# An antibody Fv against a HigA antidote protein

The starting design is an antibody Fv set against the helices and loops of a HigA family addiction module antidote protein from Actinomycetes.

Target, possibly a single domain of the protein: MSNSSTITEKWEPVHPGEVRMEDFIKGFQITQHKLAVDIGVPPRRINEIVHGKRAITADTALCLGRYFQMDPQFWLN

Starting design: VH: QVQLVQSGAEVKKPGESLKISCKGSGYTFTDDYIGWVRQKPGKGLEWVGIITIGESSPRYSPSFQGLVTFSADKSSSTAYLQWSSLQASDTAIYYCARTSSSFFFLALDVWGQGTTVTVSS VL: QSVLTQPPSASGTPGQRVTISCSGGSSSIIQSKVNWYQQLPATAPKLLIYNSDKRPSGVSDRFSGSKSGTSASLAISGLQSVDEADYFCAAIDLNLLVLLFGGGTKLTVL

Here is the predicted structure of the unmutated complex.
Amino acid sequence: MSNSSTITEKWEPVHPGEVRMEDFIKGFQITQHKLAVDIGVPPRRINEIVHGKRAITADTALCLGRYFQMDPQFWLN
Amino acid sequence: QVQLVQSGAEVKKPGESLKISCKGSGYTFTDDYIGWVRQKPGKGLEWVGIITIGESSPRYSPSFQGLVTFSADKSSSTAYLQWSSLQASDTAIYYCARTSSSFFFLALDVWGQGTTVTVSS
Amino acid sequence: QSVLTQPPSASGTPGQRVTISCSGGSSSIIQSKVNWYQQLPATAPKLLIYNSDKRPSGVSDRFSGSKSGTSASLAISGLQSVDEADYFCAAIDLNLLVLLFGGGTKLTVL
Repeated sequence: MSNSSTITEKWEPVHPGEVRMEDFIKGFQITQHKLAVDIGVPPRRINEIVHGKRAITADTALCLGRYFQMDPQFWLN
Repeated sequence: QVQLVQSGAEVKKPGESLKISCKGSGYTFTDDYIGWVRQKPGKGLEWVGIITIGESSPRYSPSFQGLVTFSADKSSSTAYLQWSSLQASDTAIYYCARTSSSFFFLALDVWGQGTTVTVSS
Repeated sequence: QSVLTQPPSASGTPGQRVTISCSGGSSSIIQSKVNWYQQLPATAPKLLIYNSDKRPSGVSDRFSGSKSGTSASLAISGLQSVDEADYFCAAIDLNLLVLLFGGGTKLTVL
């Protein structure tokens, strides 16, 4: 048998909670600033999450889950 | 008291244009979103889409993309739904509803009374 | 395309407890919370339940909601004639990022 080297070396997309959050912002046509205001967090936090400089914490996941009416786990990886 | 008041019933012919309105009061209109919901005679509720009022940024359900246009006039606290060319299949009641940005997104907590649009030849 | 399925009708007698189901068939809405709307005859819908199990201010505690997996339920205890209405569930389609409504359940109070 050949190991499927193409499968083990294939670049799989990574969809962390941060990418999901950005997808929701873009998909619903809202801004990072509007999201931050709506969920009561500093706009810098949203920006840092989108740019990969900050992970989504449990507290932020709870805020996002409440706001978007999602299971908070959706935002955690 | 938070309230959405919609414009009156419309009777139109196919191919005519139409713009209906939804005026909000009792809250900061530009802080929230306005969603539009269609209900054909004897049928259920259909999501048409949402507009972010402060950004004037519309997002349409795919089945309505290209068929309707949302807009808003912030100074008069009024959102609009319009068609450039009505079809008989557009006959329905159209509701506007507020989605509360300060509470729960896409929970439609305040509804207008609906605007009945009848399109017939 | 994603669908929220509700029974087309339900019935009960005054004082009974009635449940109305709402099921999603797609994993794309499995994590979405469910909202419920009541539509009395010839009126606009009214938000009844949000976040699957929360009641807005002014909604009777006779109404309760729950969700397990892709299935949600609205329960009405102590059924009254004024509860005769259409009931719609709603949830987000996570692929399209749009609101979906169930087909509605007509509740008759016998």

Nothing here is measured in a lab: the structures are computed, and so is the effect of each change. Numbering runs sequentially along each chain rather than following an antibody scheme.

In the starting model, heavy-chain CDR-H3 lies against target F28 and the stretch from R66 to Q69. CDR-H1 reaches the target helix bearing K34 and D38, while CDR-H2 follows target G27 to T31. The light chain meets the target's Q69 to D71 loop and the nearby aromatics F24, F28 and F74. Each step modifies the best design so far, called the reference, and is compared with it.

## Heavy-chain CDR-H3 and its neighbors

The first step is heavy-chain L106K, at a leucine that rests against target F28. This change is predicted to worsen binding greatly, and the model cannot place the antibody reliably. A charged amine is probably a poor partner for an aromatic surface that leucine covers with hydrocarbon.

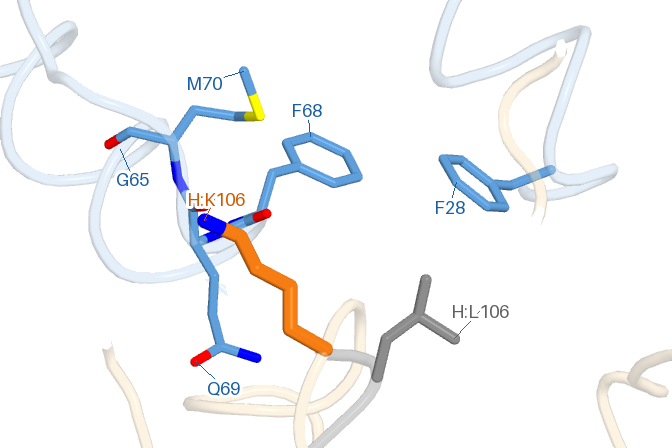
Heavy-chain L106K is laid onto the reference pose near target F28, F68 and M70, with the old side chain gray, the new one orange and the target's residues blue. In every panel, a dashed line is a polar contact in that particular model; some don't hold up in repeat predictions, and the text doesn't count them.

Next comes heavy-chain E55M/F103W. The glutamate leans on target T31, and the phenylalanine grazes target R66. Against the reference, the pair sharply lowers predicted affinity. No dependable binding geometry emerges, so the blame could lie with the lost polar group, the larger ring or both.

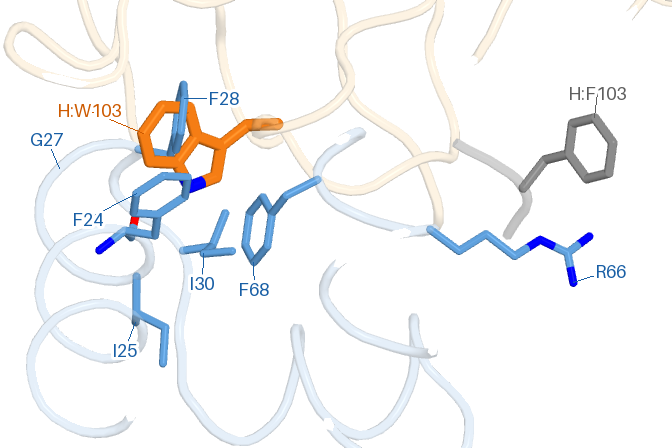
Heavy-chain F103W is laid onto the reference pose, with target residues including F24, F28, R66 and F68.

Heavy-chain F104I replaces a ring that lies against target R66. Predicted binding after this change: improved, making it the new reference. The isoleucine keeps the R66 contact and also reaches target Q69, while the backbone of heavy-chain P58 gains a hydrogen bond to target Q29. A compact, branched side chain may fit between R66 and Q69 better than a flat ring.

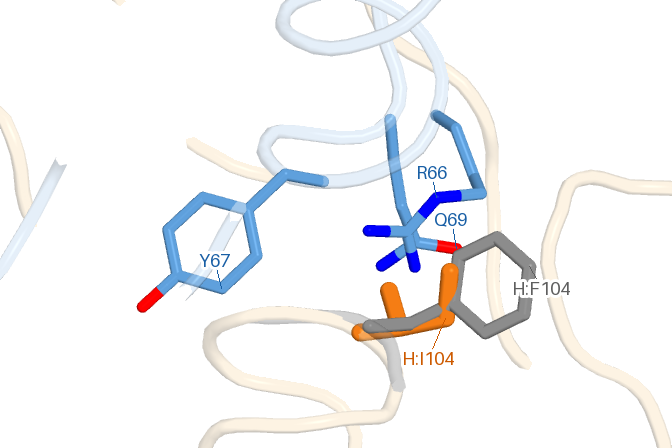
Heavy-chain F104I is shown with target R66, Y67 and Q69.

## Around target K34 and D38

In heavy-chain Y33R/L106D, the tyrosine being replaced sits against target I30 and K34 and hydrogen-bonds to D38 and Y67, while the leucine covers target F28. As modeled, the pair appears to impair binding severely, leaving no trustworthy pose. This fits the idea that charge is unwelcome at heavy-chain 106, although losing the tyrosine could also account for it.

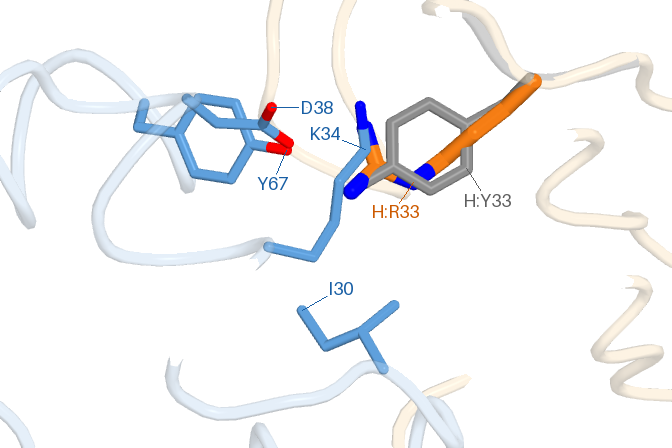
Heavy-chain Y33R is laid onto the reference pose beside target I30, K34, D38 and Y67.

Consider heavy-chain Y33H/light-chain S32D, which alters the same tyrosine along with a serine touching target M70. The prediction is weaker binding, and the antibody docks differently: the histidine now meets target A58, and the aspartate skims target T8, E9 and K10. The original arrangement seems to be destabilized, though neither change is tested alone.

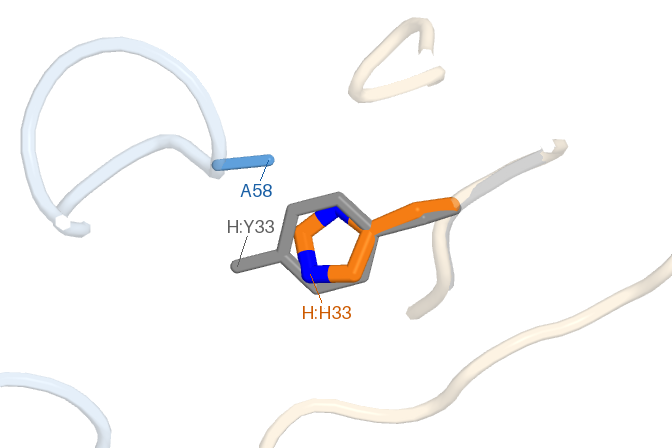
Heavy-chain Y33H is shown near target A58, with the old binder laid onto the new pose.

Heavy-chain S101D changes a serine in only light contact with target K34, D38 and Y67. With the reference as the baseline, computed affinity falls steeply, and the complex has no reliable arrangement. An aspartate might seem a good partner for target K34, but repulsion from nearby D38, or the cost of burying a charge, may outweigh that attraction.

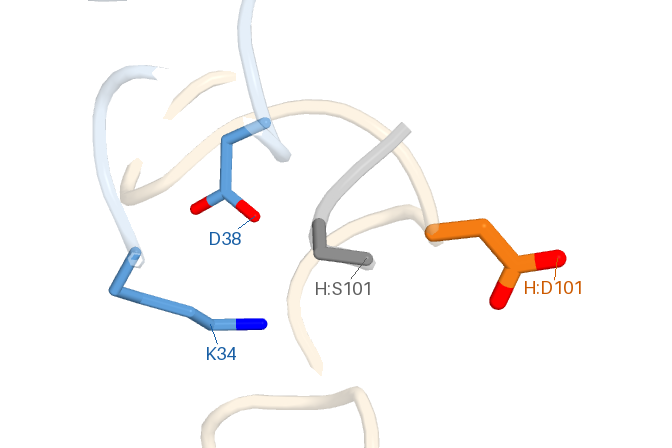
Heavy-chain S101D is laid onto the reference pose beside target K34 and D38.

## Along target R66 to M70

Light-chain N51Y changes a CDR-L2 asparagine whose backbone hydrogen-bonds to target Q69. Predicted binding comes out stronger, and the change joins heavy-chain F104I in the reference. The tyrosine preserves the backbone bond, settles against target R66 and Q69, and adds a hydrogen bond to the backbone of target M70. Its longer reach likely lets it supply both a packing surface and a polar partner.

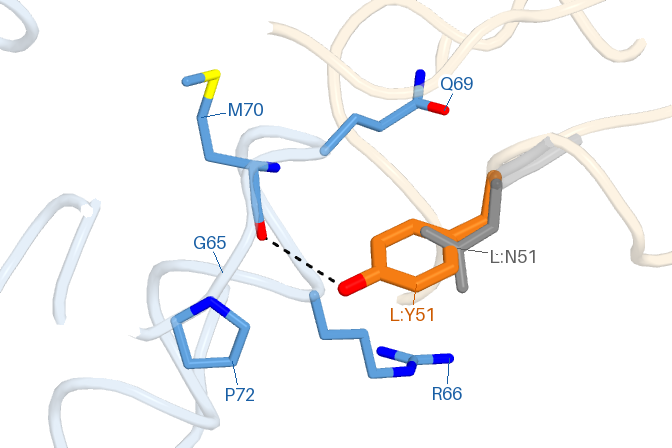
Light-chain N51Y is shown with target G65, R66, Q69, M70 and P72.

The next step models heavy-chain F105W. This phenylalanine nestles among target F28, Y67 and F68, and its backbone hydrogen-bonds to target Q69 and the backbone of Y67. The change appears to impair predicted binding badly. Tryptophan keeps these contacts and adds target I30, while heavy-chain T52 loses touch with target K34. The contacts hardly explain so large a drop, though the bigger ring may strain a snug fit.

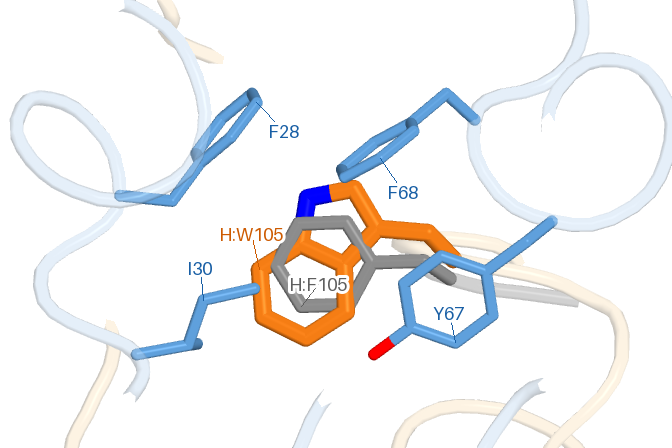
Heavy-chain F105W is shown with target F28, I30, Y67 and F68.

Now consider heavy-chain F105G, which removes the side chain from that same aromatic cluster. Binding is predicted to be far worse. The glycine retains only the backbone bond to target Y67. Nearby, heavy-chain I104 trades target Q69 for Y67, heavy-chain T52 leaves target K34, and light-chain Q31 gains a backbone bond to target D71. Together, glycine and tryptophan suggest a site that needs filling by something about the size of phenylalanine.

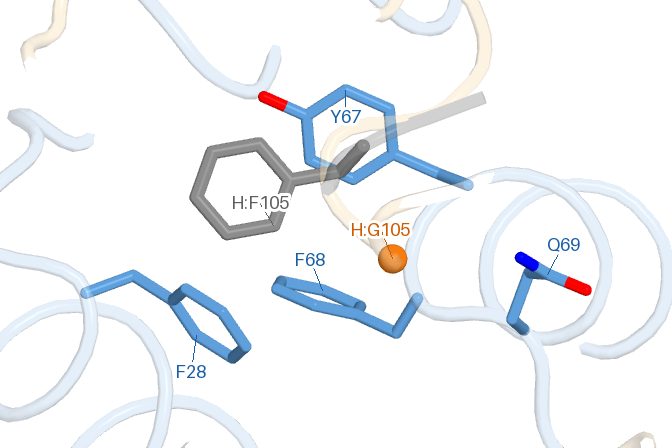
Heavy-chain F105G is shown with target F28, Y67, F68 and Q69.

Light-chain Y50R changes a framework tyrosine that just brushes target Q69. Relative to the reference, it greatly lowers expected affinity. The arginine brushes Q69 too. Light-chain Q31 and K33 gain contacts with target D71, and heavy-chain T52 loses target K34. These shifts offer no clear cause, but the tyrosine may help support the neighboring binding loops.

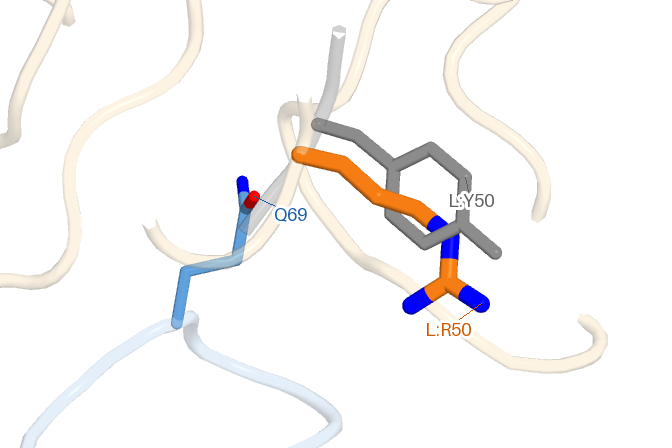
Light-chain Y50R is shown with target Q69.

## Beside target V37 and D38

Heavy-chain S102Q/light-chain V34K changes a serine that grazes target R66 and a valine with no consistent target contact. Predicted binding after this step: improved, so both changes are carried forward. The glutamine lightly touches target V37 and D38, while the lysine finds no lasting partner on the target. The contacts do not explain the gain, and neither change can be credited separately.

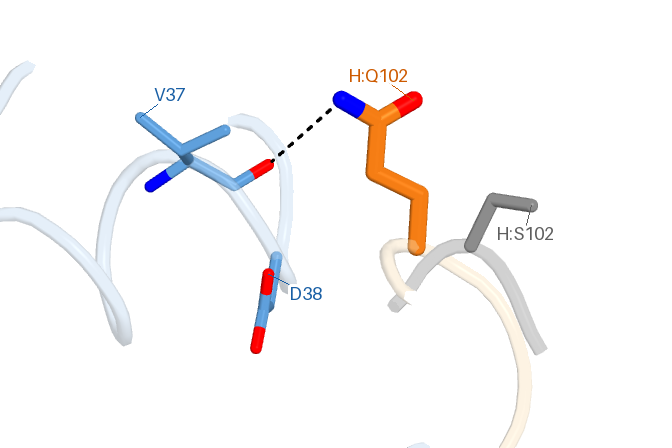
Heavy-chain S102Q is shown with target V37 and D38.

Heavy-chain Y33W returns to the tyrosine that lies on target I30 and K34 and bonds to D38 and Y67. In the model, this change appears to weaken binding greatly. Tryptophan presses against I30, K34 and D38 but makes none of the tyrosine's hydrogen bonds. Heavy-chain T52 also loses target K34, heavy-chain S57 shifts its bond from the backbone of target Q29 to the side chain, and heavy-chain F103 meets target R66. The likely lesson is that extra aromatic surface cannot replace a well-placed hydroxyl.

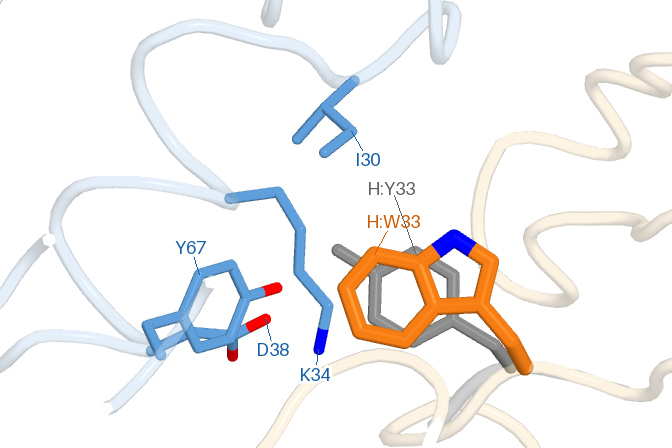
Heavy-chain Y33W is shown with target I30, K34, D38 and Y67.

## CDR-L3 and the base of CDR-H3

Consider light-chain I92L, at an isoleucine on the fringe of target F28 and F68. It leaves predicted binding about the same, and the reference keeps isoleucine. Leucine makes fuller contact with both rings, which suggests that either aliphatic shape serves and that closer packing here adds little.

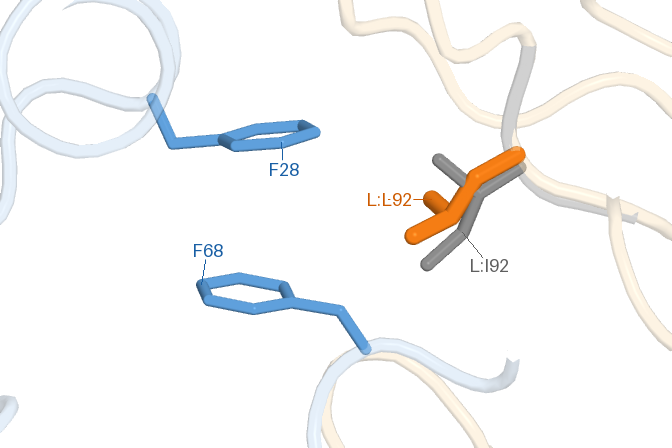
Light-chain I92L is shown with target F28 and F68.

Heavy-chain A107Q lengthens an alanine that only just reaches target Q69. Compared with the reference, it lowers computed affinity. The glutamine's own contact remains marginal, while light-chain N35 and Y51 lose their hydrogen bonds to target Q69 and Y51 picks up target G65. The longer side chain probably disturbs the polar network around Q69.

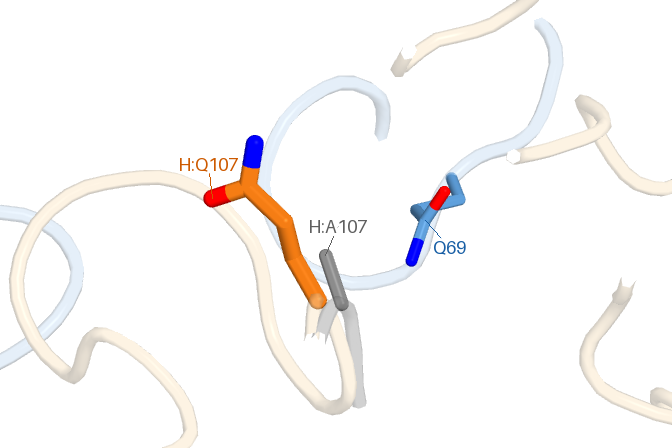
Heavy-chain A107Q is shown with target Q69.

Heavy-chain Y33S/light-chain L94F shrinks the tyrosine bonded to target D38 and Y67 and enlarges a leucine tucked against target F24, M70 and F74. Predicted binding is greatly reduced, with no credible docking. Losing the tyrosine's ring and hydroxyl is a plausible cause, though crowding by the new phenylalanine could contribute.

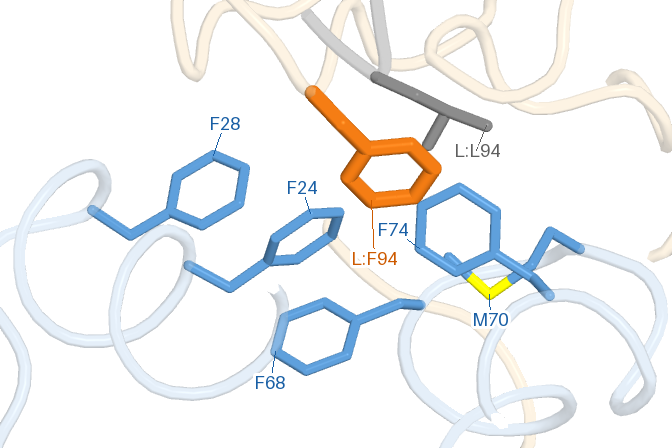
Light-chain L94F is laid onto the reference pose among target F24, F28, F68, M70 and F74.

## The whole interface

The best design combines heavy-chain S102Q/F104I with light-chain V34K/N51Y. It is predicted to bind far better than the start, and its interface is modeled with confidence.

Final design: VH: QVQLVQSGAEVKKPGESLKISCKGSGYTFTDDYIGWVRQKPGKGLEWVGIITIGESSPRYSPSFQGLVTFSADKSSSTAYLQWSSLQASDTAIYYCARTSSQFIFLALDVWGQGTTVTVSS VL: QSVLTQPPSASGTPGQRVTISCSGGSSSIIQSKKNWYQQLPATAPKLLIYYSDKRPSGVSDRFSGSKSGTSASLAISGLQSVDEADYFCAAIDLNLLVLLFGGGTKLTVL

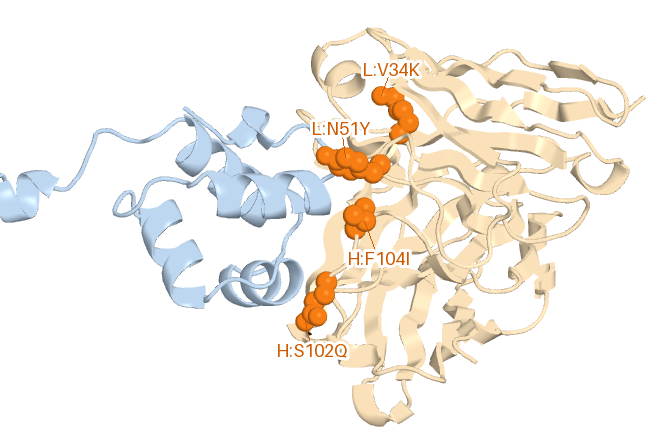
The final complex shows the target in pale blue and the binder in pale orange, with side chains that differ from the start as orange spheres.

The predictions favor a fitted hydrophobic core over the target's aromatic patch. That means phenylalanine at heavy-chain 105 against target F28, Y67 and F68, leucine at heavy-chain 106 over F28, and isoleucine at heavy-chain 104 beside target R66 and Q69. Light-chain L94 and L97 cover target F24, and light-chain 92 accepts isoleucine or leucine.

Around that core, they favor well-placed hydrogen bonds. Tyrosine at heavy-chain 33 reaches target D38 and Y67, while tyrosine at light-chain 51 joins light-chain K33 and N35 in holding the target's Q69 loop. Heavy-chain E55, S57 and R59 line target G27 to T31. Heavy-chain Q102 and light-chain K34 are supported only as a pair.

The predictions argue against charge at heavy-chain 106, aspartate at heavy-chain 101, resizing heavy-chain F105 and replacing heavy-chain Y33. They also favor keeping heavy-chain A107 small and light-chain Y50 in place, even though both make little direct contact with the target.